# Nanobody swaps against molybdenum cofactor guanylyltransferase

The target is molybdenum cofactor guanylyltransferase from Wohlfahrtiimonas.

Target sequence: MSRIIGLILSGGAGSRLGGVNKGLVDIAGKPLAAHVYDRLAPQVDAVYLSANHDQAAYRNICANIIEDQPEFYRDGPLAGLHSLIPYVDADDLIQVVTCDAPLLPRDLVAVQQDYLRAHQLDAVWPSDGERDHYGVLMVKGRCLPELTQLLKDQKRRIRDFLTQMNSGAVPFADPTAFINGNDSAALERIATILKDKTC

Starting nanobody, numbered sequentially along its chain: QVQLVESGGGLVRTGGSLRLSCAASGSINGFFLFKWYRQAPGLQREWIATIGDGEDSDYASSVEGRFTGSRENEETVYLYLNNLEPEDTAVYYCEVEDLFEDDPYWGQGTQVTVSS

Here is the predicted structure of the unmutated complex.
Amino acid sequence: MSRIIGLILSGGAGSRLGGVNKGLVDIAGKPLAAHVYDRLAPQVDAVYLSANHDQAAYRNICANIIEDQPEFYRDGPLAGLHSLIPYVDADDLIQVVTCDAPLLPRDLVAVQQDYLRAHQLDAVWPSDGERDHYGVLMVKGRCLPELTQLLKDQKRRIRDFLTQMNSGAVPFADPTAFINGNDSAALERIATILKDKTC
Amino acid sequence: QVQLVESGGGLVRTGGSLRLSCAASGSINGFFLFKWYRQAPGLQREWIATIGDGEDSDYASSVEGRFTGSRENEETVYLYLNNLEPEDTAVYYCEVEDLFEDDPYWGQGTQVTVSS
């Protein structure tokens, strides 16, 4: 029986701004990563959170914390995805999200799964007509073992992984659903939308 | 949107040293990768360094042992240019890559000129 496994990526190899992990910054009453968890958890069978730092704080948000393998420590988002390999089966679907996208559609996983199946794809990501959002990636579990050689070849970008398989973009109409909290204006917009409760 | 500010270029004699800096603003994402490139007159832009965490930086063979990269924080990196030679004369560029977006950001470059 195949499962849908969620993966929240909390951070990369760089240092944290002011000693505070981005996912742990409070927005509208709780951590950014907690907003992401609340959007993702109802749509999947289990959620893992990838974090190389602040694991105790992240455990208050998600019970399943994983770290990069020592060989690929701090090697970017592909290292985080690689760390999930022991916990997934080939027939599982994996929904990757970043910890700074708290407005994910509540039907994200269903829409991406339907599209992936209908088009016989190995991986999909949302496109809002302006941008492709590779940080919101759905991929088959059978594709993850290829990460080992990519990381040994020092490939780091999500797109380096995606060129290995049949992949495509899924149309989504609302670009605000995929706003990252990566500047003060974006954080203010996110806080306003979250307080509106209609999303 | 990431804004880049490069500085530290200038005129220096052979054997001299400079420190280049690159400051990125508008992002708190820990998935950025900083790289240094240079472009000598009439040549293609060449990669010279990828800035890691601590001692985790990679260098092109042409500059290894002479150039050292470091990261001050998530937003600022340095490139220390030591034992400069006339062949190091180039415009030096900082590049920031978002590993989830294949959308690199580039600075305007800072000129380094090494005189005999």
């Amino acid at each position: 029986m195949s499962r849908i496994i969620g993966l929240i990526l909390s951070g990369g190899a760089g240092s944290r701004l002011g000693g505070v992990n981005k996912g742990l910054v409070d927005i509208a009453g709780k951590p950014l990563a907690a907003h992401v968890y609340d959007r993702l958890a109802p749509q999947v069978d289990a959620v893992y959170l990838s974090a190389n730092h602040d694991q105790a704080a992240y455990r208050n948000i998600c019970a399943n914390i994983i770290e990069d393998q020592p060989e690929f420590y701090r090697d970017g988002p592909l290292a985080g995805l690689h760390s999930l390999i022991p916990y997934v089966d080939a027939d599982d679907l994996i929904q990757v999200v970043t910890c700074d996208a708290p407005l994910l559609p509540r039907d994200l996983v269903a829409v991406q799964q339907d599209y992936l199946r209908a088009h016989q794809l190995d991986a999909v990501w949302p496109s809002d007509g302006e941008r492709d959002h590779y940080g919101v990636l759905m991929v088959k579990g059978r594709c993850l073992p290829e990460l080992t050689q990519l990381l040994k070849d020092q490939k780091r970008r999500i797109r380096d992984f995606l060129t290995q398989m049949n992949s495509g973009a899924v149309p989504f109409a609302d670009p605000t659903a995929f706003i990252n909290g990566n500047d003060s204006a974006a954080l203010e917009r996110i806080a306003t939308i979250l307080k509106d409760k209609t999303c | 949107q990431v804004q880049l500010v490069e500085s530290g270029g200038g005129l220096v004699r052979t054997g001299g040293s400079l420190r280049l800096s690159c400051a990125a603003s508008g992002s708190i994402n820990g998935f950025f990768l900083f790289k240094w490139y240079r472009q000598a007159p009439g040549l293609q832009r060449e990669w010279i360094a990828t800035i890691g965490d601590g001692e985790d930086s990679d260098y092109a063979s042409s500059v290894e042992g002479r150039f050292t990269g470091s990261r001050e924080n998530e937003e600022t990196v340095y490139l220390y240019l030591n034992n400069l030679e006339p062949e190091d004369t180039a415009v030096y560029y900082c590049e920031v890559e978002d590993l989830f977006e294949d959308d690199p950001y580039w600075g305007q470059g800072t000129q380094v000129t090494v005189s005999s």

All structures and binding effects here are computed rather than measured, so they may be mistaken.

## The three CDR loops

What happens when the binder's CDR2 takes the swap D56P?

Result: The variant ranks about the same as the starting design, which remains the reference (the best design so far). Neither aspartate nor proline keeps a contact with the target here. Elsewhere, binder D102 gains packing and a hydrogen bond with target Y134, but also nears the like-charged target D132.

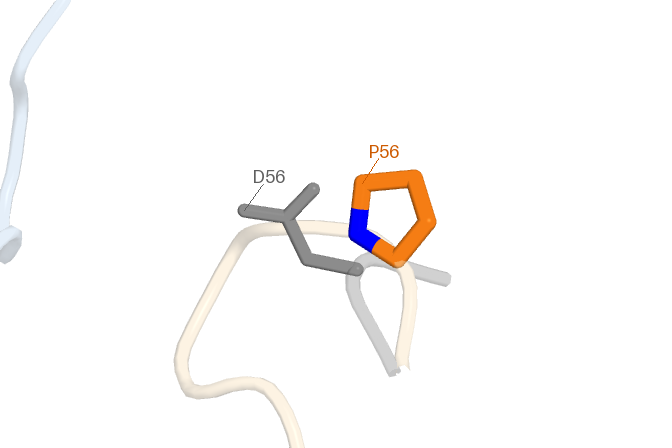
D56P with the old binder overlaid on the new pose, old side chain gray and new orange; target residues, blue in close-ups, are too distant to appear. Here and below, any dashes link polar atoms that lie close in one sampled model; only those that persist from model to model count as bonds in the text.

How does the binder fare with F31N in CDR1 and F100N in CDR3?

Result: It is predicted to bind worse. In the reference, both rings touch target L9 and P77, with binder F31 also against target G11, G12 and G76, and binder F100 against target T98, G135 and I158. Small, polar asparagines probably cannot replace that packing, though the variant has no reliable model to confirm this.

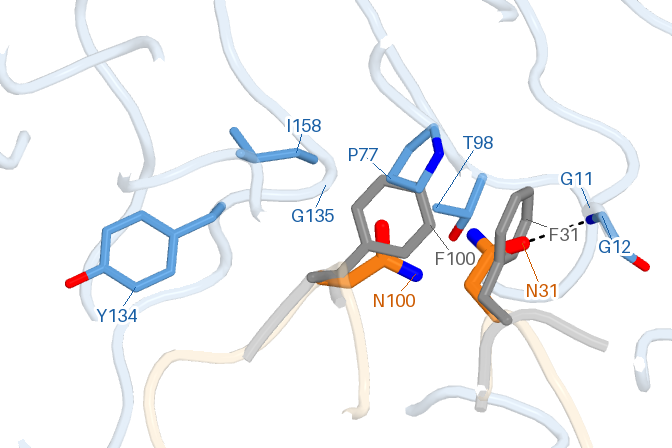
F31N and F100N with target G11, G12, P77, T98 and I158.

What about adding charges, with I28E in CDR1 and L99K in CDR3?

Result: The pair ranks worse. Binder I28 only grazes target K22 and N182, whereas binder L99 rests against target P77, R156 and R157 and shares a backbone hydrogen bond with target I158. Those arginines might repel a lysine, but the new pose is uncertain and either swap could be responsible.

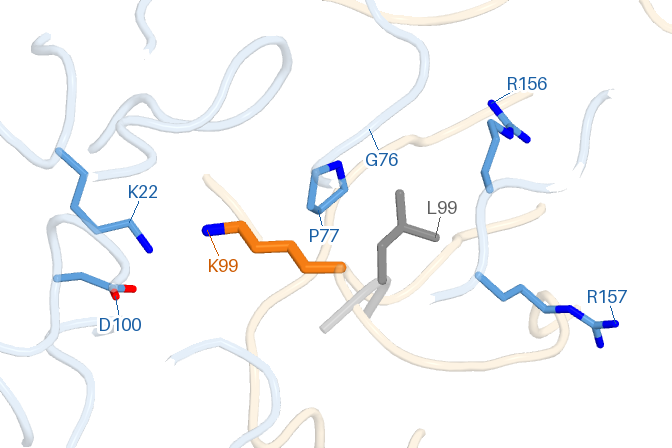
L99K with target G76, P77, R156 and R157.

Do G30N in CDR1 and D102E in CDR3 change the ranking?

Result: The variant is about level with the reference and is not kept. Binder N30 preserves glycine's backbone hydrogen bond to target G12 and adds packing against target G11. Binder E102 still touches target R159 but loses the salt bridge, and binder F31 leaves target G76. Gains and losses may cancel.

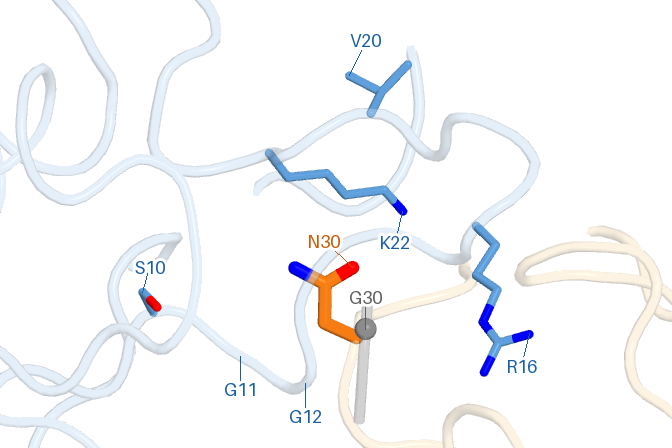
G30N with target G11, G12, R16 and K22.

What does a hydroxyl on the CDR3 ring, F100Y, do?

Result: Predicted binding is essentially unchanged, and the reference stands. Tyrosine meets the same target residues as phenylalanine, suggesting that the hydroxyl is tolerated. Binder D102 gains contact with target Y134, while binder G30 loses its hydrogen bond to target G12 and binder F31 parts from target L9.

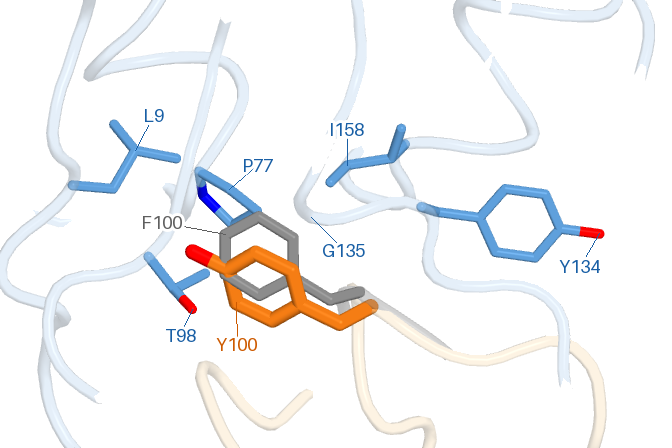
F100Y with target L9, P77, T98, Y134, G135 and I158.

How do the neighboring CDR3 swaps L99D and F100L fare?

Result: They are predicted to impair binding. The variant cannot be placed with confidence, so its contacts are unknown. Aspartate may be too short and polar to replace leucine against target P77, despite the arginines nearby, but its effect cannot be separated from that of F100L.

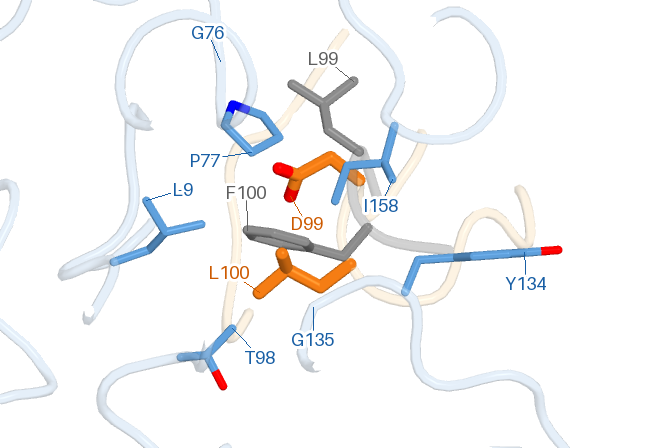
L99D and F100L with target L9, G76, P77, T98 and I158.

What follows from two conservative swaps, F31Y in CDR1 and L99I in CDR3?

Result: This variant is inferior by the score. Both original side chains touch target P77, and no dependable pose emerges for their replacements. Shape may matter here, since tyrosine adds a hydroxyl and isoleucine branches closer to the backbone than leucine.

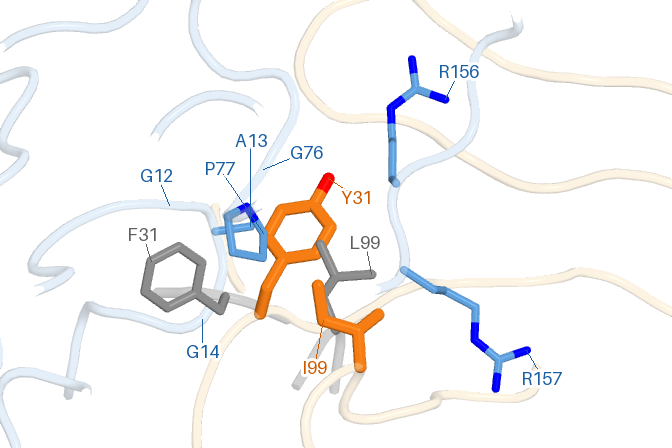
F31Y and L99I with target G12, G76, P77, R156 and R157.

And two isoleucines in CDR1, G30I and F31I?

Result: The pair is predicted to weaken binding. The model is too uncertain to show whether the backbone hydrogen bond to target G12 survives. Losing binder F31 is a plausible cause, because a flat ring can lie closely against the target's glycines.

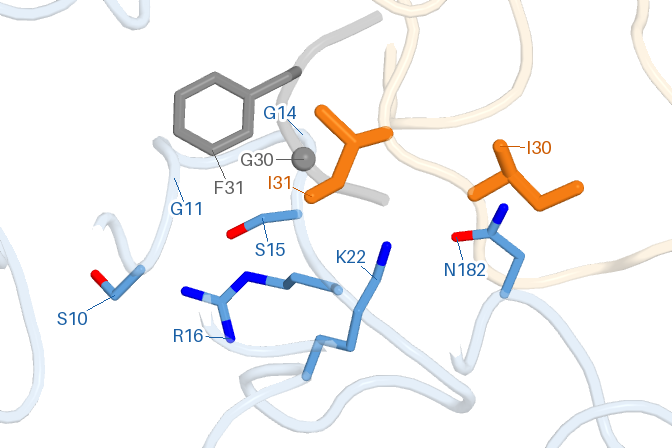
G30I and F31I with target G11, G14, S15, R16 and K22.

Does a more flexible CDR1 side chain, I28M, make a difference?

Result: It ranks about the same, so the starting design is still the reference. Methionine trades isoleucine's glancing contacts for packing against target R16 and a hydrogen bond from its backbone to target K22. Added contacts alone do not guarantee a better rank.

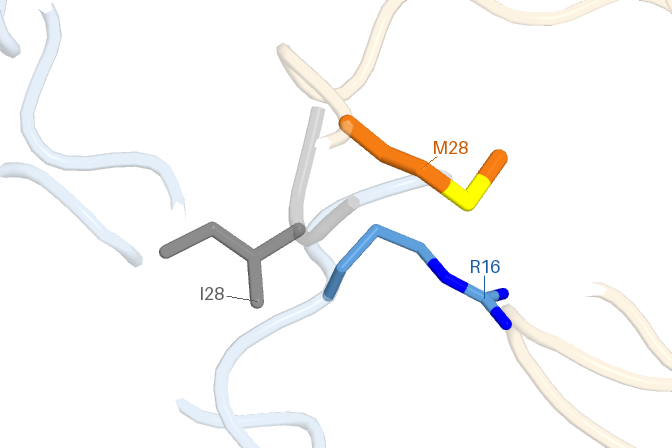
I28M beside target R16, with the old binder overlaid on the new pose.

## Around target P77, T98 and the glycine-rich loop

What happens with F100I alone in CDR3?

Result: The variant is predicted to bind better and becomes the reference. Isoleucine keeps the packing against target P77 and I158 but gives up target L9, T98 and G135. A compact hydrophobic group may fit more easily, although the contacts alone do not explain the gain.

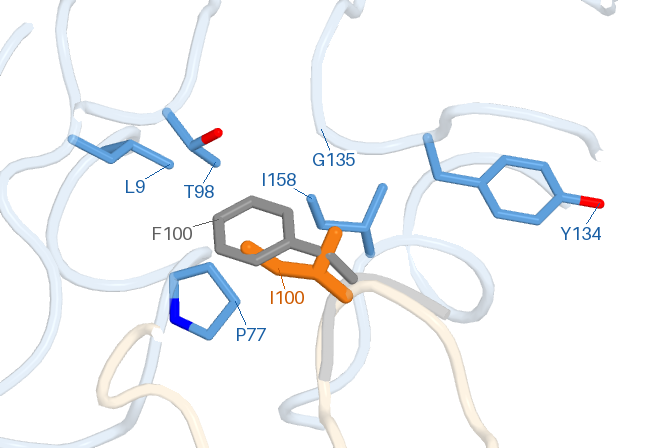
F100I with target L9, P77, T98, G135 and I158.

With binder I100 in place, how do G30A and F31L in CDR1 fare?

Result: They rank worse and are dropped. Alanine, like glycine in the reference, only brushes the target. Binder L31 keeps target G76 and P77 but loses the ring's contacts with target L9 and G11. That lost reach is a likely cause, consistent with the earlier variants that replace F31.

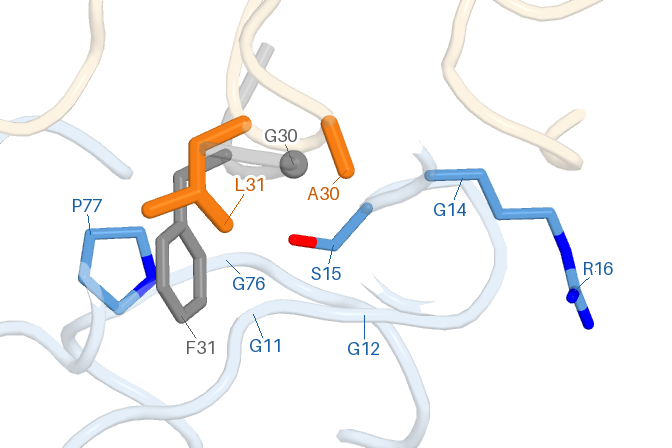
G30A and F31L with target G11, G14, S15, G76 and P77.

What about G30L in CDR1 together with S57P in CDR2?

Result: This variant is predicted to bind far better, and both swaps enter the reference. Where glycine only skims target G11 and G12, binder L30 packs against target S15, K22, T98, C99 and D100 and forms backbone hydrogen bonds with target A13 and G14. Binder S27, I28 and N29 also gain contacts with target D183, L17 and N182, respectively.

Leucine seems to fill unused space and anchor CDR1. Binder position 57 has no lasting contact before or after, but proline could contribute by stiffening CDR2, so neither swap earns sole credit.

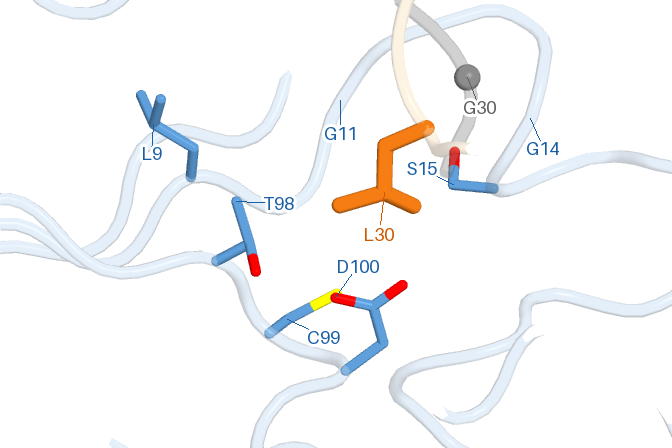
G30L with target G14, S15, T98, C99 and D100.

## Around target R74, R131 and R156

How does the binder respond to E55G in CDR2 and E101D in CDR3?

Result: The pair is predicted to strengthen binding and is carried into the reference. Binder E55 lies near target D75, so replacing it with glycine plausibly relieves repulsion between negative charges. The shorter binder D101 retains the salt bridge to target R131. Either swap may account for the gain, which comes despite lost packing on target D183 and a lost hydrogen bond to target N182.

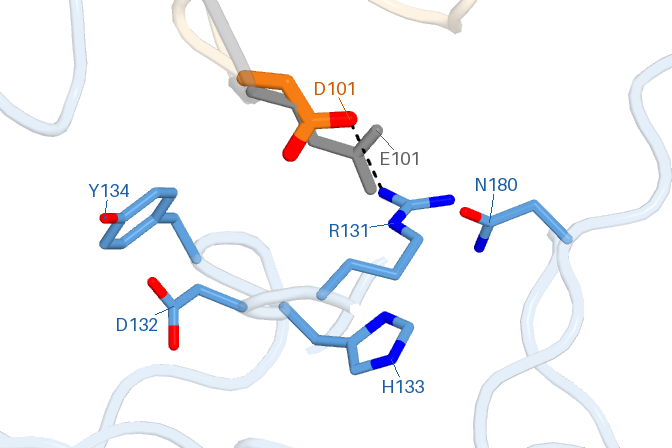
E101D with target R131, D132 and Y134.

What if two CDR2 glycines gain side chains, through G52F and G54D?

Result: The variant ranks worse, leaving the reference unchanged. Binder F52 makes new contacts with target R74 and R156, while binder D54 exchanges glycine's backbone hydrogen bond with target R74 for packing and a salt bridge. However, binder L30 loses its hydrogen bond to target G14 and its packing against target S15, and binder I28 leaves target L17. The added bulk may shift CDR1 out of position.

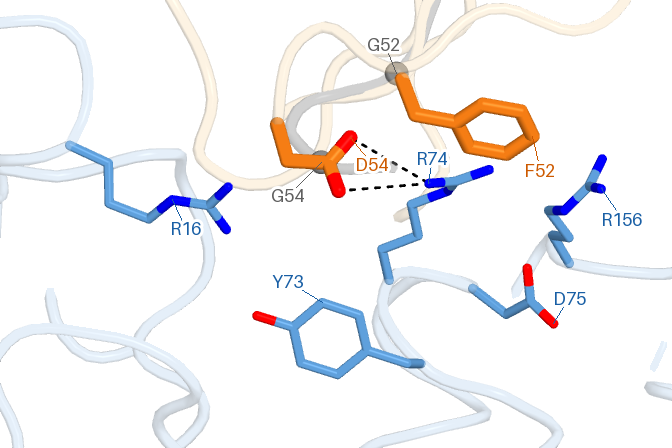
G52F and G54D with target R74, D75 and R156, the old binder overlaid on the new pose.

What does an aromatic ring in CDR3, L99Y, do?

Result: The variant is predicted to bind far worse and is not kept. Tyrosine retains leucine's contacts and adds target G76. Alongside some gains elsewhere, binder D53 loses its salt bridge to target R16, and binder I28 and L33 lose their packing against target L17 and R156, respectively. The larger ring may disturb how the whole binder sits, though the contacts do not fully explain so large a drop.

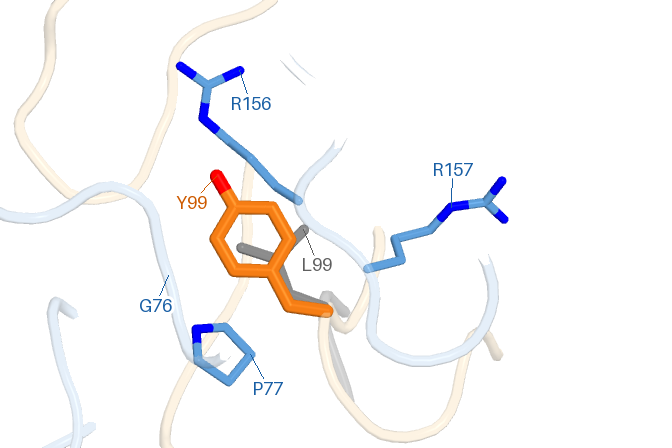
L99Y with target G76, P77, R156 and R157.

## The whole interface

The best design carries G30L, E55G, S57P, F100I and E101D. It ranks far better than the start, and its interface is predicted with confidence.

Final sequence: QVQLVESGGGLVRTGGSLRLSCAASGSINLFFLFKWYRQAPGLQREWIATIGDGGDPDYASSVEGRFTGSRENEETVYLYLNNLEPEDTAVYYCEVEDLIDDDPYWGQGTQVTVSS

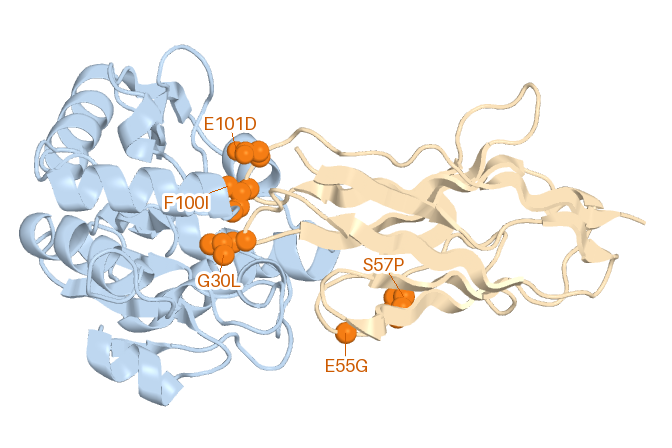
The final complex, target pale blue and binder pale orange, with side chains that differ from the start as orange spheres.

The predictions favor a hydrophobic center built from CDR1 and CDR3. In CDR1, that means leucine at binder position 30, against target S15, T98 and C99, and phenylalanine at 31, across target L9, P77 and the nearby glycines. In CDR3, it means leucine at 99, against target P77, R156 and R157, and isoleucine rather than a ring at 100, beside target I158. Backbone hydrogen bonds join binder L30, G54 and L99 to target G14, R74 and I158, respectively.

Around this center, the favored design pairs acidic side chains with arginines. Binder D53 meets target R16 and R74, and binder framework residue E74 also meets target R16. Binder E97, D101 and D102 engage the patch formed by target R131, R157 and R159.

The predictions argue most clearly against tyrosine at binder position 99. On the weaker evidence of paired swaps, they also discourage replacing binder F31 or L99 in other ways, enlarging binder G52 and G54 together, and leaving an acidic side chain at position 55, near target D75.